# Designing a minibinder for an HTH hxlR-type protein

How can a small helical protein cover an oily surface while accommodating the charged groups around it? That is the problem posed by this site on the HTH hxlR-type domain-containing protein from Sulfolobales. Its leucines and aromatic rings favor burial, but they sit beside arginines and acidic residues that give up their water only at a cost.

Target sequence: MRVSKSKKPTEICPIVSAIAIIGSEPKLLTIRYLLDGPKRFNELQRLTSLSSKTLSKTLKELENHGIVERKIINSHPIVAVYELTDKGKDLKRVFDELRRWGEKFALTKIAVMNSIRVNQEF

Starting binder, 67 residues: SSAKLERLMLNLLAIMMMRVDLLYQLREAKPELSPEKHKAIKDKYHKKFDAAEAEARKAIAEEAAKQ

All structures and binding effects described here are computed, and none has been measured. Each trial changes the template, meaning the best binder so far. Residues belong to the binder unless identified as the target's.

## Trial 1

What does M17L + K48E do to the starting design?

Prediction: The modelled interaction gets much stronger. In helix 1, M17 lies against target L28 and F95, whereas L17 meets target F95, L98 and R99, and A14 now reaches target L98 too. In helix 2, K48 only grazes target S115, and E48 has no lasting partner. Branched leucine may fit this largely nonpolar patch better, though the two changes are not tested separately. Both enter the template.

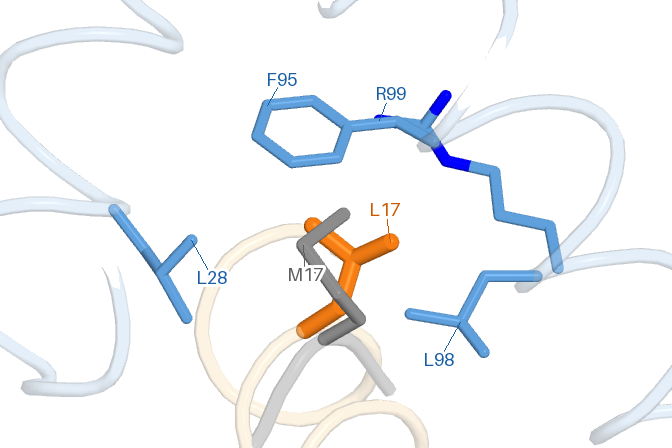
M17L, with the old side chain in gray, the new one in orange and target L28, F95, L98 and R99 in blue. Throughout, dashed lines are the polar contacts of just the one model drawn; only those that persist from model to model count as bonds in the text.

## Trial 2

How does the template respond to A14F + Y24D?

Prediction: Computed binding goes down sharply, and the template is kept. Beforehand, A14 touches target L98, while Y24 rests against target R32, Y33 and D36 and hydrogen bonds to that aspartate. The variant cannot be placed reliably on the target, so there are no new contacts to show which change is responsible.

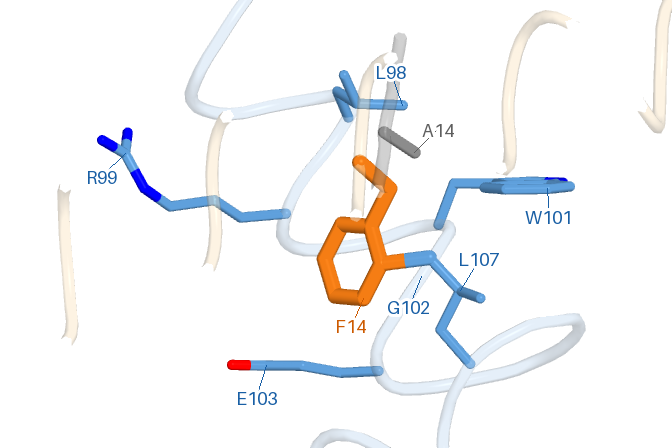
A14F beside target L98, R99, W101 and G102.

## Trial 3

What follows from L13F + D21E?

Prediction: The modelled interaction gets much weaker, and neither change stays. F13 keeps the leucine's contacts with target I19 and L98 and adds target I22, G23 and L28, but A14 loses target L98. E21 retains the aspartate's salt bridges to target R32 and R99. The larger side chains may crowd helix 1, since touching more residues need not mean fitting better.

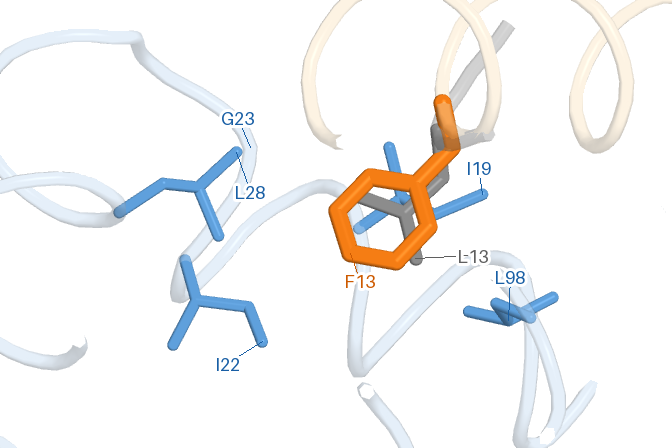
L13F among target I19, I22, G23, L28 and L98.

## Trial 4

What is the effect of A14Y + E32R?

Prediction: Computed binding goes up. Where alanine reaches only target L98, Y14 spreads across target L98, R99 and G102. Elsewhere, I15 gains target I110, and A29 and L33 gain target F122. Binder position 32 has no stable contact before or after, so the surface covered by the tyrosine ring is the likelier cause. The template takes both changes.

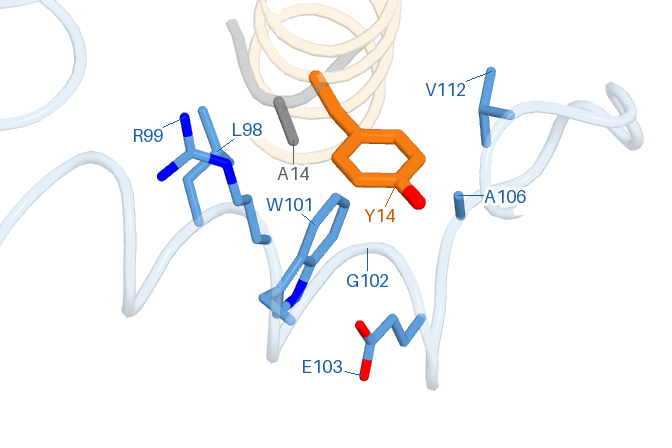
A14Y near target L98, R99, G102 and A106.

## Trial 5

How does L8S + Y14E fare?

Prediction: Computed binding drops a long way, leaving the template as it is. Neither residue at position 8 holds a contact with the target. E14 touches target W101 and G102 and hydrogen bonds to that glycine's backbone, but gives up the tyrosine's contacts with target L98 and R99. L10 also loses target W101, and I15 loses target I110. The new hydrogen bond probably cannot repay the lost packing and the cost of partly burying a charge.

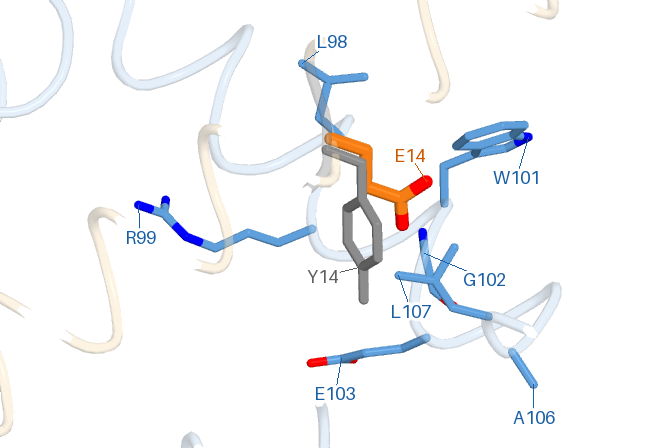
Y14E with target L98, R99, W101 and G102.

## Trial 6

What does Y45R do on its own?

Prediction: The modelled interaction stays about the same, and the change is not adopted. In helix 2, Y45 just brushes target V118, whereas R45 forms a salt bridge with target E121. Such a pair may gain little if water already serves both charges well.

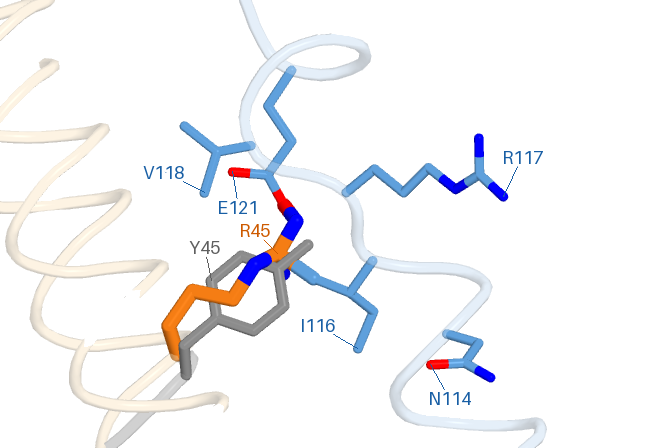
Y45R alongside target N114, V118 and E121.

## Trial 7

What happens with L17M + K37Q?

Prediction: The modelled interaction becomes far weaker, so the template stands. M17 meets the same target residues as leucine: F95, L98 and R99. In helix 2, Q37 loses the lysine's faint contact with target E121, while L26 and A29 in helix 1 part from target F122. Together with trial 1, this suggests that leucine's shape suits position 17, although its list of neighbors does not explain the difference and both trials include a second change.

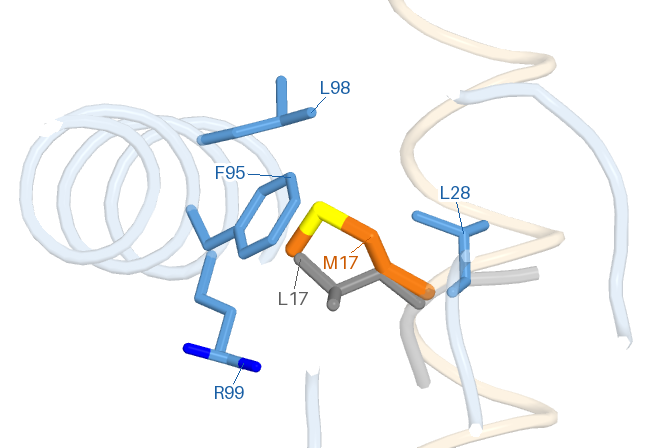
L17M amid target L28, F95, L98 and R99.

## Trial 8

How does the single change Y24Q turn out?

Prediction: Computed binding goes down steeply, and tyrosine stays. Q24 still touches target Y33 but loses target R32 and D36, including the hydrogen bond. Elsewhere, M16 gains target L28 and I15 loses target I110. Glutamine can form hydrogen bonds, yet it apparently cannot replace a rigid ring that packs broadly while holding a hydroxyl near the target's aspartate.

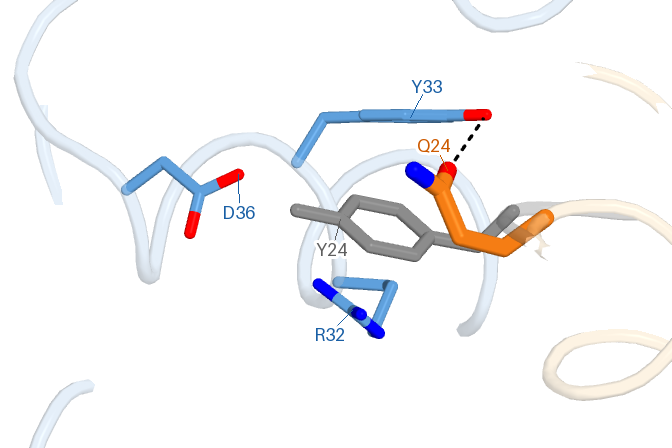
Y24Q facing target R32, Y33 and D36.

## Trial 9

What comes of L8G + D21L?

Prediction: The modelled interaction weakens greatly, and both changes are dropped. In the template, L8 has no regular partner, while D21 forms salt bridges with target R32 and R99. No dependable bound structure emerges for the variant. Leucine cannot pair with those arginines, and glycine tends to destabilize helices, so either change could contribute.

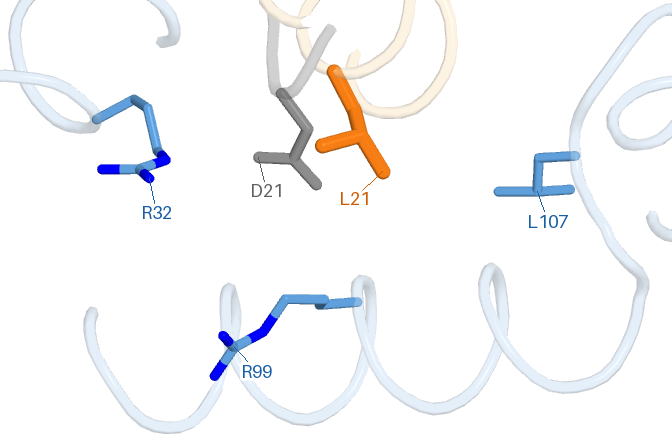
D21L near target R32, R99 and L107.

## Trial 10

How does L23M + Y24W compare with the template?

Prediction: Computed binding falls far below the template's, so neither change is kept. M23 loses the leucine's contact with target L29. W24 still lies against target R32 and Y33, but no longer touches or hydrogen bonds to target D36. An aromatic ring alone may be insufficient here, though the loss at position 23 could share the blame.

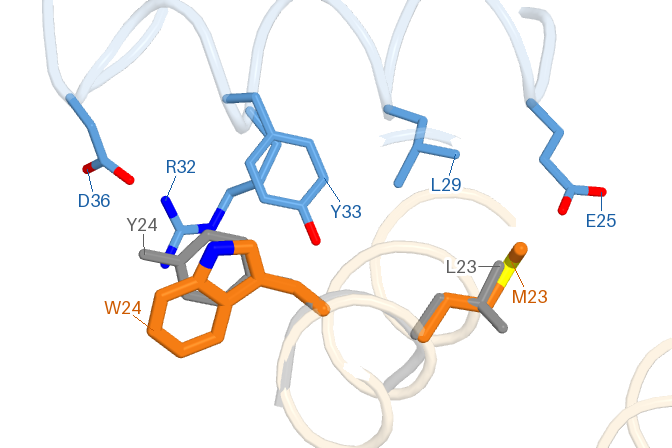
Y24W and L23M with target L29, R32, Y33 and D36.

## Trial 11

What does Y24D + Q25A bring?

Prediction: The modelled interaction gets much weaker, and the template is unchanged. D24 forms a salt bridge with target R32 and touches target Y33, but loses the link to target D36. A25 gives up only a glancing contact with target N119. Although M16 gains target L28, I15 loses target I110 and R27 loses its hydrogen bond to the backbone of target R46. The new charge pair seems a poor exchange for the ring.

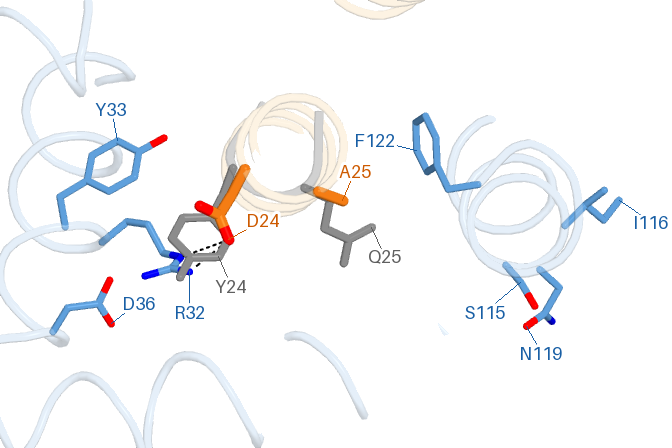
Y24D and Q25A with target R32, Y33, D36 and N119.

## Trial 12

Where does Y14A + Y24E lead?

Prediction: Computed binding goes down heavily, and the variant is set aside. The changes remove one ring from target L98, R99 and G102 and another from target R32, Y33 and D36. Losing both plausibly leaves helix 1 poorly anchored, but the variant's placement is too uncertain to describe its contacts.

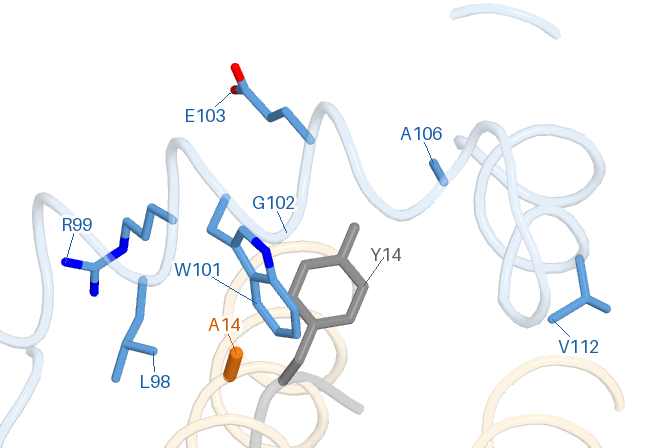
Y14A beside target L98, R99, G102 and A106.

## Trial 13

What is the result of L22R + Y24I?

Prediction: The modelled interaction gets weaker, and the template holds. R22 keeps the leucine's contact with target V118 and adds target S115. I24 nestles against target L29, R32 and Y33 but has no hydroxyl to offer target D36, and R19 loses its salt bridge to target E25. Nonpolar packing may replace part of tyrosine's contribution, though the second change clouds that reading.

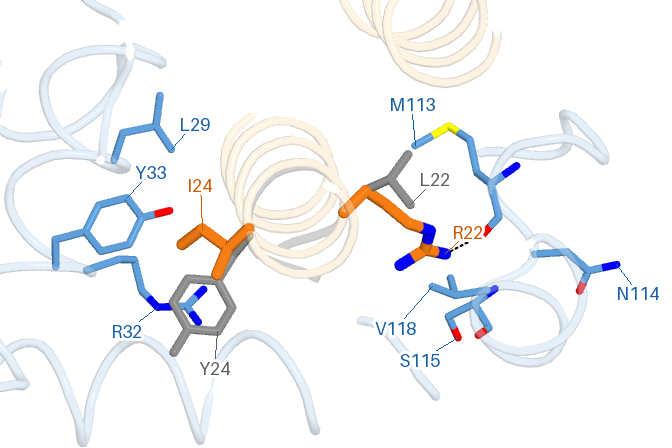
Y24I and L22R with target L29, R32, Y33, S115 and V118.

## Trial 14

How does L23N affect the design?

Prediction: Computed binding goes down, so leucine remains. L23 sits against target L29, whereas N23 only skims target E25, L29 and Y33. I15 also loses target I110, and L26 loses target F122. A polar amide is probably a poorer match for the target's leucine.

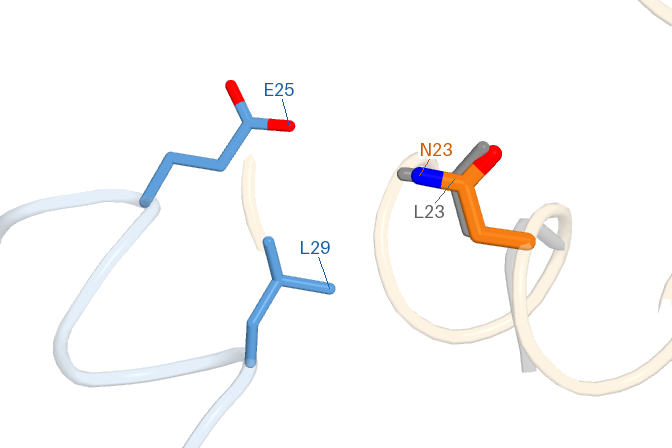
L23N next to target E25 and L29.

## Trial 15

What does Y24D do by itself?

Prediction: The modelled interaction is far weaker, and the change is discarded. D24 makes a salt bridge with target R32 and both touches and hydrogen bonds to target Y33, but the tyrosine's bond to target D36 is gone. I15, R27 and I41 lose target I110, R46 and F122, respectively. The short acid probably covers too little surface and may be repelled by target D36. This change alone could account for the declines in trials 2 and 11.

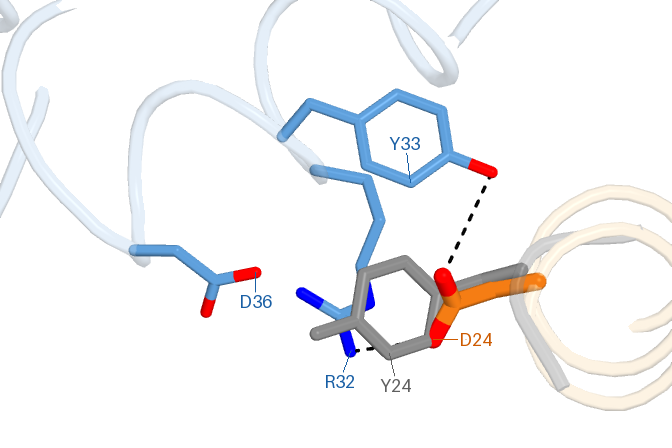
Y24D opposite target R32, Y33 and D36.

## Trial 16

What happens with L22F?

Prediction: Computed binding goes up, and F22 joins the template. L22, in helix 1, touches target V118, yet the phenylalanine has no persistent target contact. The contacts do not explain the gain.

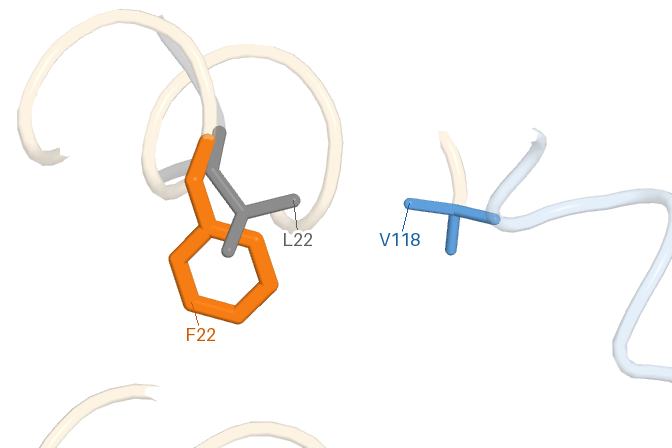
L22F shown with target V118.

## Trial 17

How does L10W + H46N perform?

Prediction: Computed binding is essentially unchanged, and the template is retained. W10 keeps the leucine's contacts with target I15 and W101 but loses target L98. In helix 2, N46 sheds the histidine's marginal contact with target E25. Position 10 appears to tolerate a larger nonpolar side chain without evident benefit.

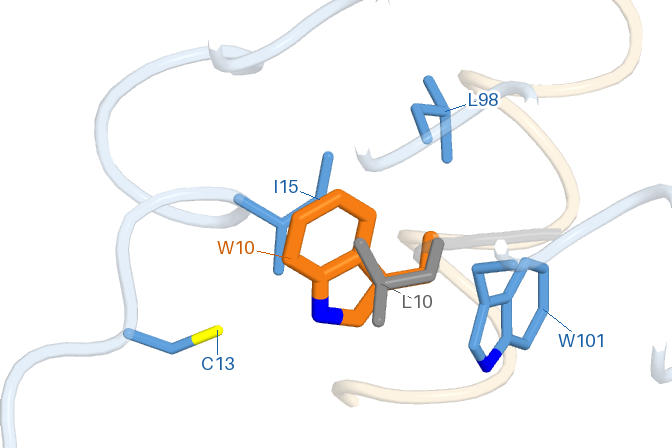
L10W among target C13, I15, L98 and W101.

## Trial 18

What is the effect of R27E + A52L?

Prediction: The modelled interaction holds about level, and neither change is carried forward. R27 hydrogen bonds to the backbone of target R46 and leans on target L47, while E27 only grazes these and target Y33. Position 52 touches target I110 as either alanine or leucine, and E53 comes close to the like charge of target E25. The arginine's contacts may be dispensable, or the two changes may offset each other.

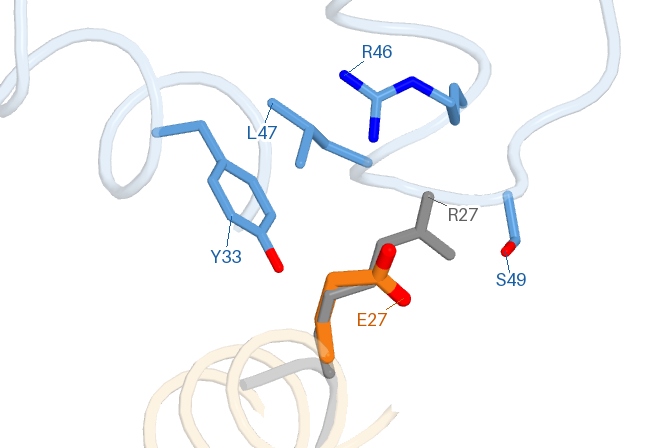
R27E near target Y33, R46, L47 and S49.

## The resulting design

The best design is the template from trial 16, which carries A14Y + M17L + L22F + E32R + K48E. Its modelled interaction is much stronger than the starting binder's, and its interface is predicted with confidence.

Final sequence: SSAKLERLMLNLLYIMLMRVDFLYQLREAKPRLSPEKHKAIKDKYHKEFDAAEAEARKAIAEEAAKQ

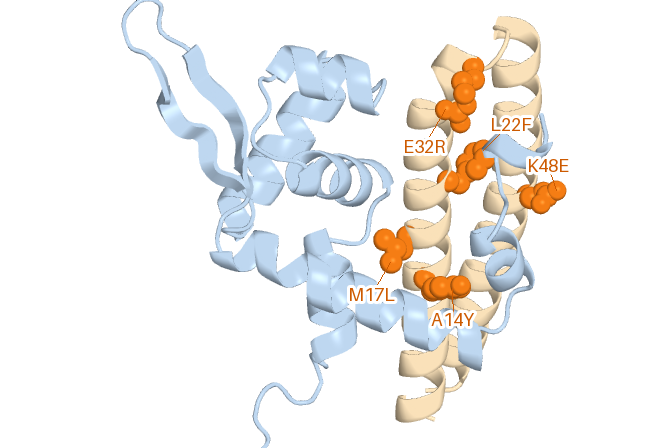
The whole final complex, with the target in pale blue, the binder in pale orange and the side chains that differ from the start as orange spheres.

## What does this target want from a binder?

The predictions favor a helix with a closely fitted nonpolar face. Leucine at 17 meets target F95, L98 and R99, and tyrosine at 14 covers target L98, R99 and G102, though both preferences rest on paired changes. L10 and L13 extend this face toward target I15 and I19, and L23 covers target L29. Phenylalanine is favored at 22 for reasons the contacts leave open.

Among the polar contacts, the clearest preference is for tyrosine at 24, with its ring against target R32 and Y33 and a hydrogen bond to target D36. Every variant that replaces it lowers computed binding. Aspartate at 21 pairs with target R32 and R99 and appears worth keeping, although it is never changed alone.

The predictions argue against small polar substitutes at 23 and 24. Less certainly, they disfavor an acid at 14, methionine at 17, extra bulk at 13, and a longer or uncharged side chain at 21. Overall, they favor preserving well-fitted packing over trading it for a new salt bridge or hydrogen bond.